# A nanobody against a HicB-like antitoxin

How does a binder hold a surface that mixes acidic side chains, small nonpolar patches and exposed backbone? Covering nonpolar atoms releases water favorably, but burying a charged or polar group costs energy unless it finds a partner. That is the problem posed by this target, a bacterial HicB-like antitoxin domain-containing protein.

Target sequence: MKYRVIIEQDEDGMYVVHCPSLPGCVSQGRTRDEARANIRDAIAGYLASLREHGEAVPPPIEEEIVEVGA

Starting nanobody: QVQLQESGGGLVAAGGSLRLSCAASGNNVKIPQSGWYRQAPGKERELVASIFSSIVTYYADSVKGRFTISRDNAKNTVYLAMASLKPEDTAVYYCAAAPGRPGITLFLPSEDYDYWGQGTQVTVSS

Predicted structure:
């Protein structure tokens, strides 16, 4: 299953990544690649916890691209 | 050694507002994971809100839409703005902080936070 993530840099240049469809699923890394690997691990752990407790997996966030004049 | 000091608690009428502050002092180490917990008499400590690096926030359902967590990195201070307060919000509020770890979630169990404040009382009168 594929999950959308949002990558942002904080004021110290650390890459902060979170998964919008999994509330509270966040990680970080010093590079984009490190942050991407870490959020992948966070998502896997989050999903394993949901399955272990018999909870439903939230559906993925819908995404649209909207063009504005230019 | 990092120490957390809460302030801003007090007595307020139902429907009122308060803003809690959590100032971090000690080493010059940034603590990206912060949260507010509360504990009412006879109840378990519960997560109220969490913030990661001023960017990602989470709120307990019971406070969503009424409380706002924020962070001022220049002052090493985390805030909890509380509006539309209810008597059910009466509790001791604790600030907690942890270093960012690979693969962690914002919902860390309370025992996984490294640093805790001493608590500030919030009392909402009916």
């Amino acid at each position: 299953m594929k999950y959308r993530v949002i990558i942002e840099q904080d004021e110290d240049g650390m890459y902060v990544v979170h998964c919008p469809s999994l509330p509270g699923c966040v990680s970080q890394g010093r590079t984009r690649d490190e942050a991407r690997a870490n959020i992948r691990d966070a998502i896997a752990g989050y999903l394993a916890s949901l399955r272990e407790h018999g909870e439903a997996v939230p559906p993925p966030i819908e995404e649209e691209i909207v063009e504005v004049g230019a | 050694q990092v120490q957390l000091q809460e302030s801003g608690g007090g007595l307020v009428a139902a429907g009122g507002s308060l803003r809690l502050s959590c100032a971090a002092s000690g080493n010059n180490v940034k603590i990206p994971q912060s949260g507010w917990y509360r504990q009412a008499p006879g109840k378990e400590r519960e997560l109220v809100a969490s913030i990661f690096s001023s960017i990602v926030t989470y709120y307990a359902d019971s406070v969503k839409g009424r409380f706002t967590i924020s962070r001022d990195n220049a002052k090493n201070t985390v805030y909890l703005a509380m509006a539309s307060l209810k008597p059910e919000d009466t509790a001791v509020y604790y600030c907690a902080a942890a270093p960012g770890r690979p693969g962690i979630t914002l919902f860390l169990p309370s025992e996984d936070y490294d640093y805790w404040g001493q608590g500030t009382q919030v009392t909402v009168s009916s």

Every structure and every effect on binding described here comes from computation, not measurement. Numbering is sequential along each chain rather than by an antibody scheme. Each candidate is compared with the working design, the best so far, and its changes are kept only if it improves on that design. Changes are always in the binder, and target residues are labelled as such.

## Across the three CDR loops

The first candidate makes V56S and Y58F in CDR2. The starting nanobody has no reliable placement on the target, so neither old residue has known partners. Is this variant predicted to be a stronger binder?

Prediction: No, it is a weaker one. Its placement is also uncertain, leaving no contacts to explain the result.

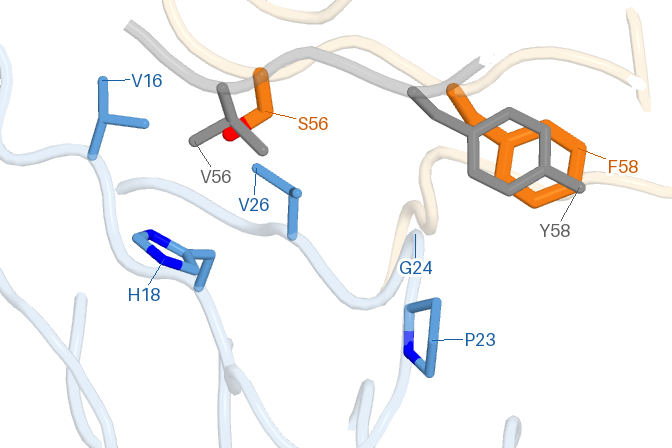
V56S and Y58F with target V16, H18, P23, G24 and V26, showing old side chains in gray, new ones in orange and target residues in blue. Only one of the repeated predictions is pictured each time, with dashes for its possible hydrogen bonds; the text follows the consensus of the predictions, so the two can differ.

P32E in CDR1 comes with G100F in CDR3, again with the old contacts unknown. Do they undermine the working design's predicted binding?

Prediction: No, the candidate keeps pace. F100 lies against target M14 and Q28, while E32 touches target Q28 but sits near the negative target D10. Added contact and charge repulsion may cancel.

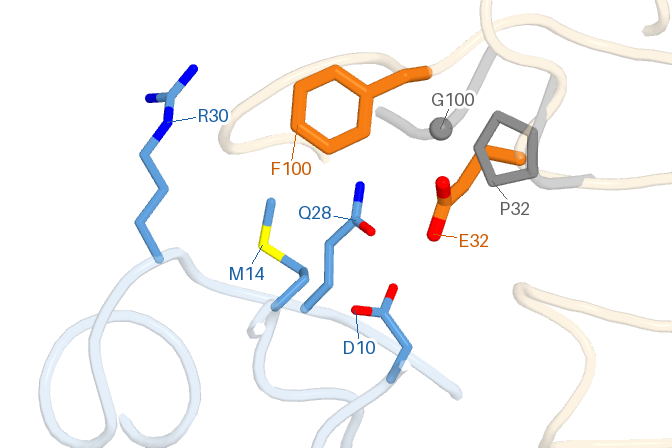
P32E and G100F with target D10, M14, Q28 and R30.

I31L in CDR1 and L106N in CDR3 also replace residues with no established partners. Would they hurt the binder's expected grip?

Prediction: No, they would improve it, and this becomes the working design. The binder now settles into a defined position, with N106 against target G24 and Y46 and L31 making no consistent contact. That points toward N106, although the changes are not separated.

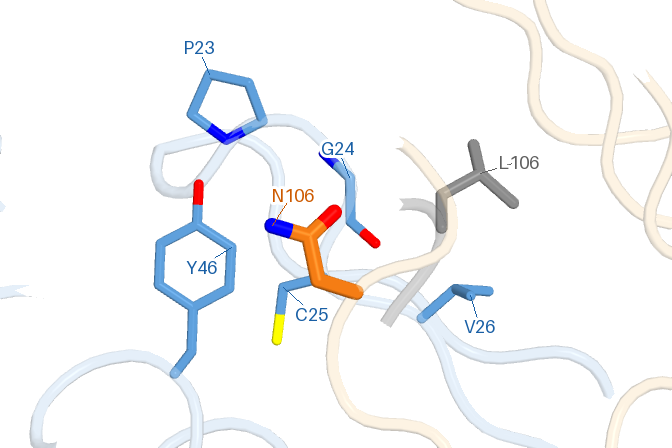
L106N with target P23, G24, C25, V26 and Y46.

## The strand surface and its neighbors

The next pair is F52G and L108N. In CDR2, F52 covers target V16, V26 and Q28; in CDR3, L108 rests on target P23 and G24. Is this a stronger binder in the model?

Prediction: No, it is far weaker, with no dependable placement. Both changes remove nonpolar bulk from the interface, and either could be responsible.

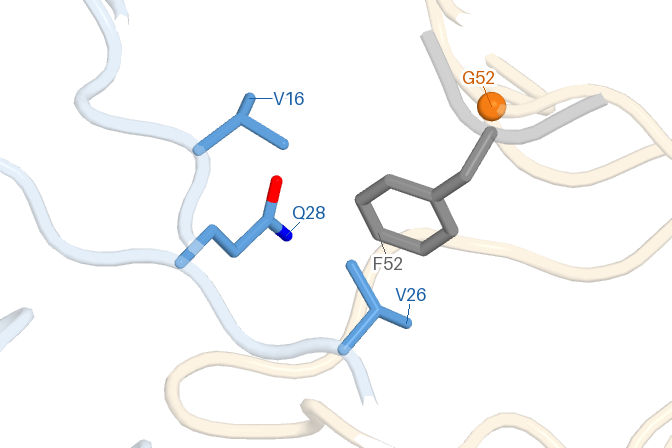
F52G with target V16, V26 and Q28.

F52P replaces the same ring, while T105S trims a CDR3 side chain that touches target A42 and G45. Does this undermine the working design's modelled hold?

Prediction: Yes, severely, and the docking becomes uncertain. Proline probably cannot cover the same area and may distort the backbone, while serine lacks threonine's methyl group. Their shares of the loss are unknown.

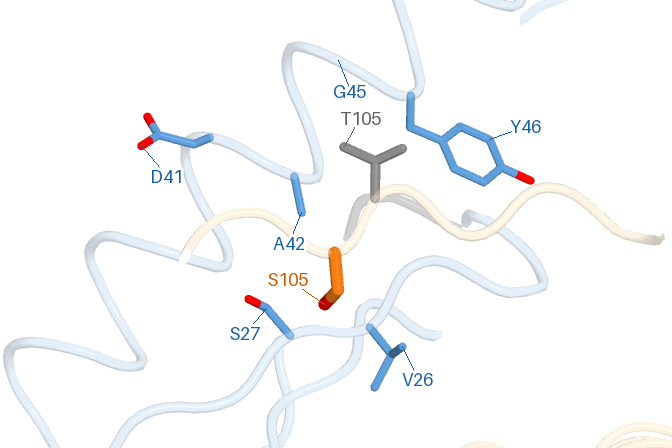
T105S with target V26, S27, D41, A42, G45 and Y46.

P102R alters a CDR3 residue that only grazes target S27 and N38. Would it hurt the predicted grip?

Prediction: No, binding should hold steady, so P102 stays. R102 forms a salt bridge with target E34 but also approaches the positive target R30, which may offset the attraction.

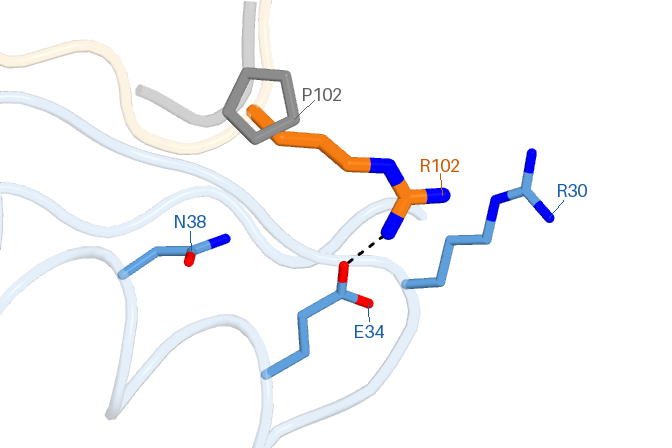
P102R with target R30, E34 and N38.

I55N changes a CDR2 side chain that lies across target E8, D10 and V16. Is the variant expected to bind more strongly?

Prediction: No, it binds far more weakly and has no clear placement. Despite the acidic neighbors, isoleucine probably suits this spot by covering the valine and the carbon portions of the acids. An amide is a poor substitute.

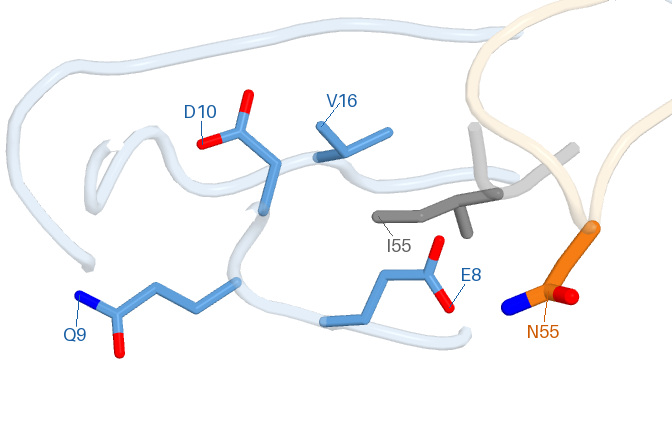
I55N with target E8, Q9, D10 and V16.

I55E puts an acid at that same position, over target E8, D10 and V16. Does it undermine predicted binding?

Prediction: Yes, badly, and the placement is again unresolved. Charge repulsion may contribute, but neutral asparagine also fares poorly, so lost nonpolar contact is the likelier common cause.

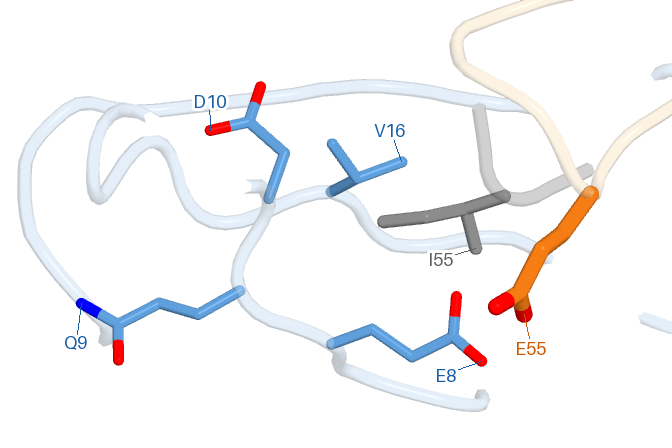
I55E with target E8, Q9, D10 and V16.

Y58H changes a residue resting on target P23, and P102D replaces the proline that skims target S27 and N38. Would they hurt the modelled grip?

Prediction: No, it should hold steady, and neither is kept. H58 only brushes target P23, D102 sits near the similarly charged target E34, and binder S54 gains a hydrogen bond to target E11. Position 102 accepts either charge, suggesting that it is peripheral.

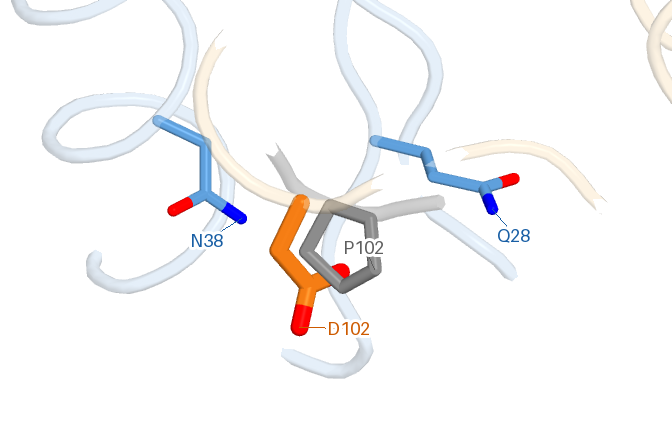
P102D with target Q28 and N38.

F52V shrinks the side chain over target V16, V26 and Q28, while N106L restores leucine beside target G24 and Y46. Is this predicted to be a stronger binder?

Prediction: No, it is weaker and cannot be placed reliably. Valine may be too small despite being nonpolar, but the loss of N106 could equally explain the result.

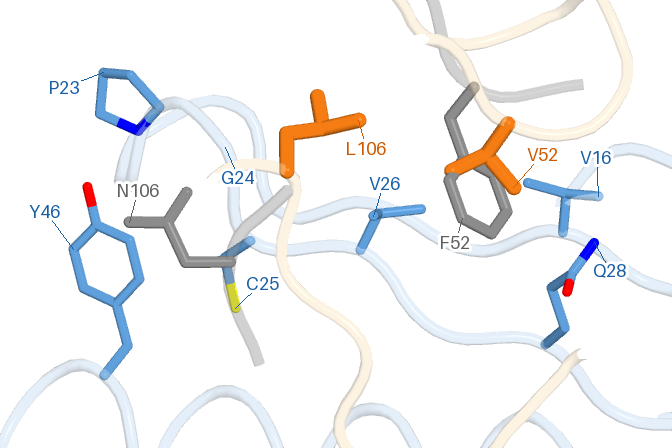
F52V and N106L with target V16, P23, G24, V26, Q28 and Y46.

## The helix and the strand edge

P32M replaces a residue with no consistent target partner, and I104Y replaces one in faint contact with target V26 and A42. Do they undermine the working design's expected hold?

Prediction: No, they build on it, and both are carried forward. M32 reaches target Q28, and Y104 lies against target G45 and Y46, where glycine's lack of a side chain plausibly leaves room for a ring. Binder K30 gains a salt bridge to target D10, S54 a hydrogen bond to target E11, and F52 a contact with target S27, while Y58 leaves target P23. The gain belongs to the pair.

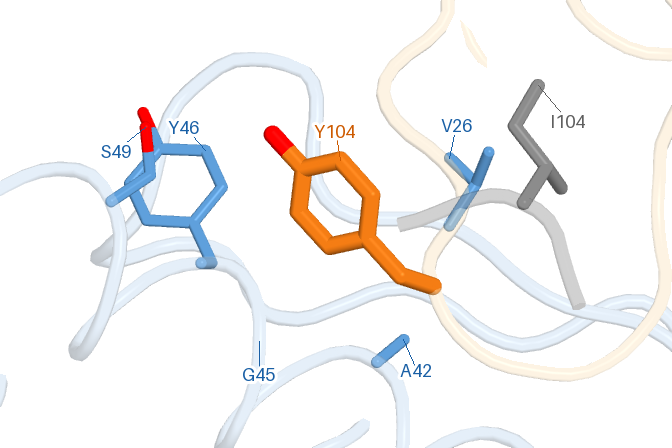
I104Y with target V26, A42, G45, Y46 and S49.

S54T alters the hydrogen-bond partner of target E11, and L108V shortens the side chain on target P23 and G24. Would they hurt the predicted grip?

Prediction: Yes, they would weaken it. Neither new residue holds a lasting contact, and binder N106 loses target G24. Valine may lack the reach, and threonine's methyl may misdirect its hydroxyl.

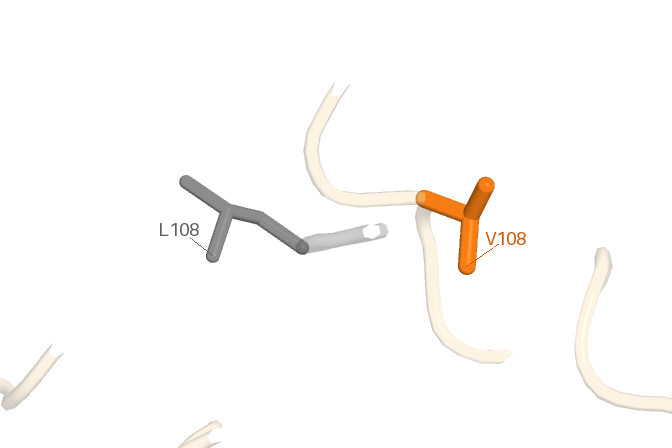
L108V, with no target residue close enough to be drawn.

T105Q changes a residue that now touches target V26 and shares a backbone hydrogen bond with it. Is the variant a stronger binder in the model?

Prediction: Yes, stronger, and it becomes the working design. Q105 still touches target V26 and hydrogen-bonds to target Q28, which also gains a backbone hydrogen bond from binder R101. Glutamine's longer polar reach seems to outweigh the contacts lost between binder V56 and target V26, and between binder N106 and target Y46.

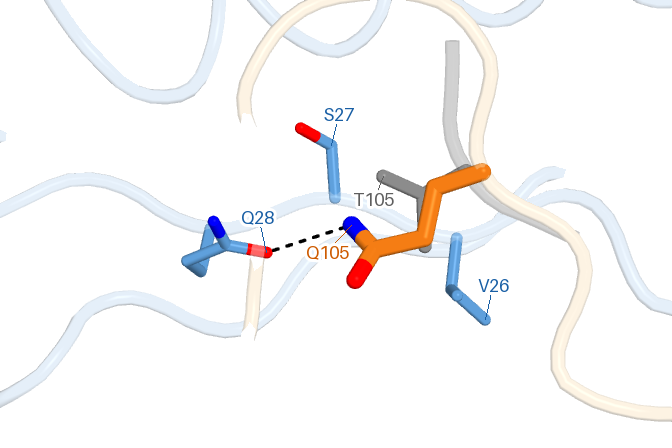
T105Q with target V26, S27 and Q28.

## The acidic loop and the CDR3 contacts

K30S replaces a lysine salt-bridged to target D10 and D12, and S54G replaces the serine bonded to target E11. Does this undermine predicted binding?

Prediction: Yes, greatly. Neither replacement keeps a target partner, and new contacts from binder S53 to target V16 and binder V56 to target V26 do not compensate. The likely cause is the combined loss of polar ties to the acidic loop.

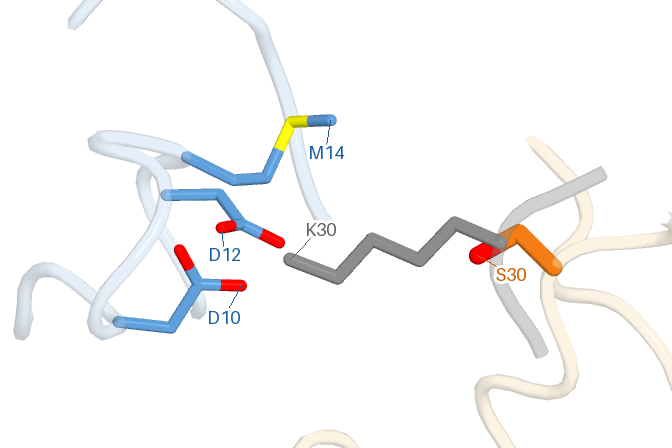
K30S with target D10, D12 and M14.

G100D and G103A add side chains to CDR3, where G100 lightly touches target Q28 and G103 skims target D41 and A42. Would they hurt the expected grip?

Prediction: Yes, they would weaken it sharply. D100 still only brushes target Q28, A103 meets target N38, and binder V56 regains target V26, but Q105 loses its hydrogen bond to target Q28. The loop may need a glycine's flexibility, though which one is unclear.

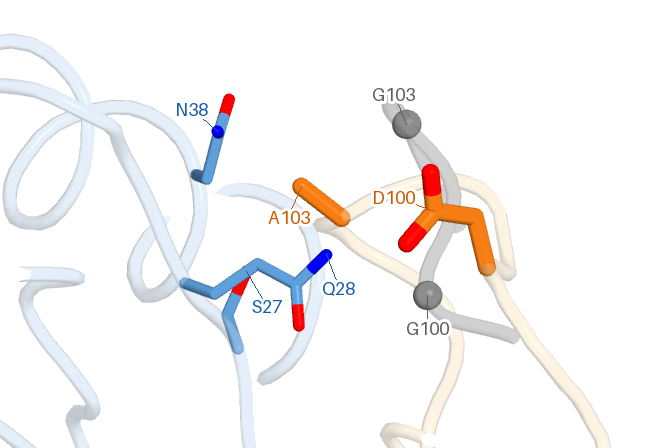
G100D and G103A with target S27, Q28 and N38.

F52T replaces the ring over target V16, V26, S27 and Q28, and N106R lengthens the residue beside target G24. Is this predicted to be a stronger binder?

Prediction: No, it is far weaker, and its position on the target becomes uncertain. Threonine probably leaves the strands poorly covered, and arginine may crowd its site.

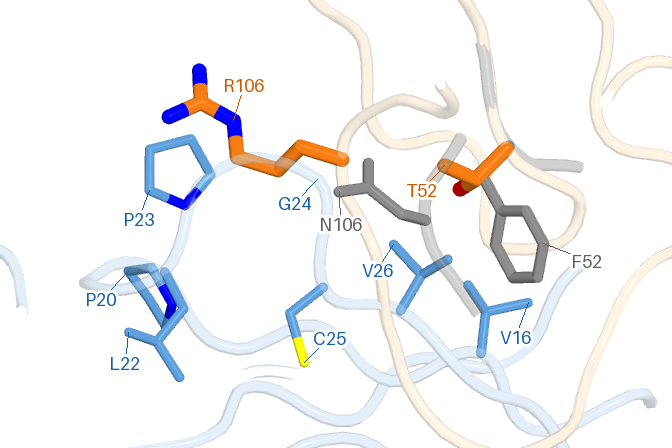
F52T and N106R with target V16, P23, G24, C25 and V26.

L31I restores isoleucine at a position with no regular target contact, and S54N replaces the serine bonded to target E11. Do they undermine the working design's modelled hold?

Prediction: No, they build on it, and both are kept. N54 lies against target E11 and hydrogen-bonds to its side chain and backbone. Binder K30 gains contact with target M14 and S53 with target D10, although framework D72 now sits near the negative target E11. Since I31 has no stable partner, the amide is the likelier source of the gain, but it is not tested alone.

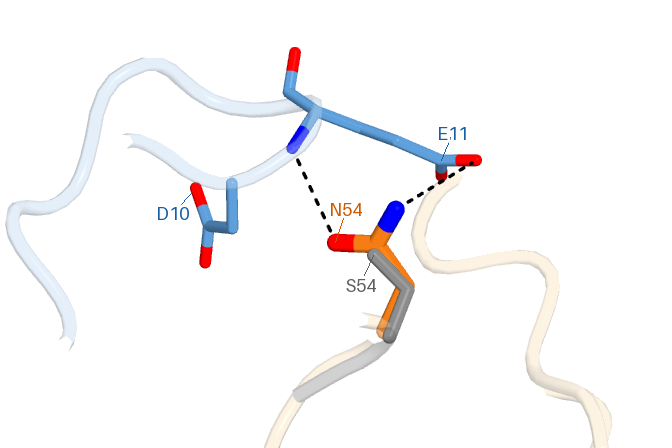
S54N with target D10 and E11.

N106T puts a branched side chain where asparagine touches target G24. Would it hurt the predicted grip?

Prediction: Yes, it would weaken binding. T106 touches target G24 and Y46, but its neighbors suffer: binder Q105 and F107 lose backbone hydrogen bonds to target V26 and G24, respectively, and L108 leaves target P23. Asparagine probably supports the loop shape that aligns these backbones.

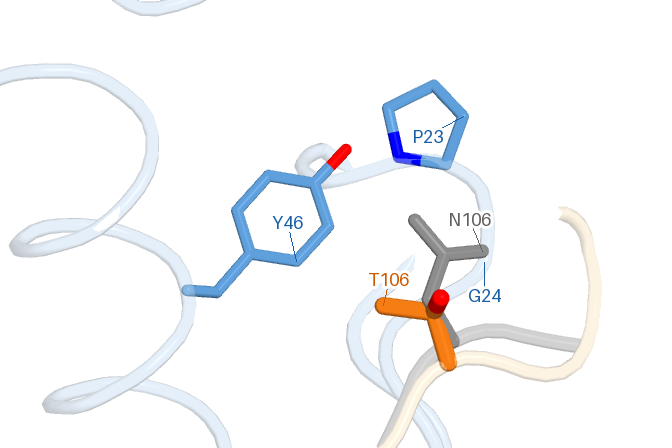
N106T with target P23, G24 and Y46.

## What this target wants

The best design overall carries P32M, S54N, I104Y, T105Q and L106N, with position 31 back at isoleucine. It is predicted to bind far better than the start, with a confidently modelled interface.

Best design: QVQLQESGGGLVAAGGSLRLSCAASGNNVKIMQSGWYRQAPGKERELVASIFSNIVTYYADSVKGRFTISRDNAKNTVYLAMASLKPEDTAVYYCAAAPGRPGYQNFLPSEDYDYWGQGTQVTVSS

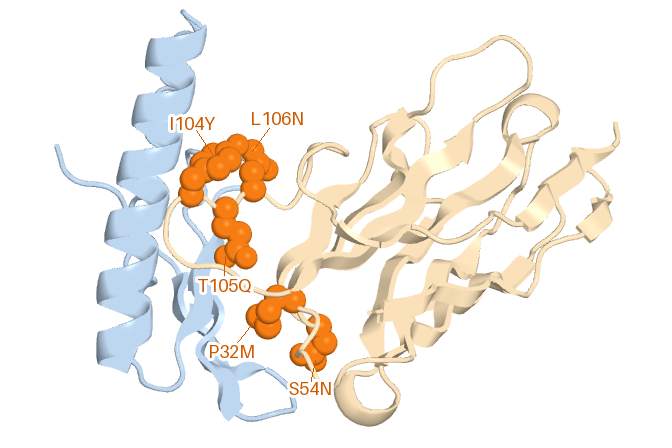
The whole final complex, with the target pale blue, the binder pale orange and side chains that differ from the start as orange spheres.

The predictions favor nonpolar cover on the target's strands: a large ring at binder position 52 over target V16 and V26, and isoleucine at 55. The evidence for I55 is direct, while every replacement of F52 comes with another change.

At the acidic loop, they favor a positive charge and hydrogen-bonding groups. Binder K30 pairs with target D10 and D12, S53 bonds to target D10, and N54 to target E11, with support from framework N73.

Along CDR3, they favor Y104 against the target's helix, Q105 reaching target Q28, and N106 in a loop that pairs its backbone with target G24 and V26. Binder F107 and L108 add nonpolar contact around target G24, and M32 from CDR1 rests on target Q28. Position 102 appears tolerant.

The predictions argue against polar residues at 55, smaller ones at 52 or 108, threonine at 106, removing the side chains at 30 and 54 together, and replacing both glycines at 100 and 103. A new contact appears useful only when its gain outweighs what it disturbs nearby.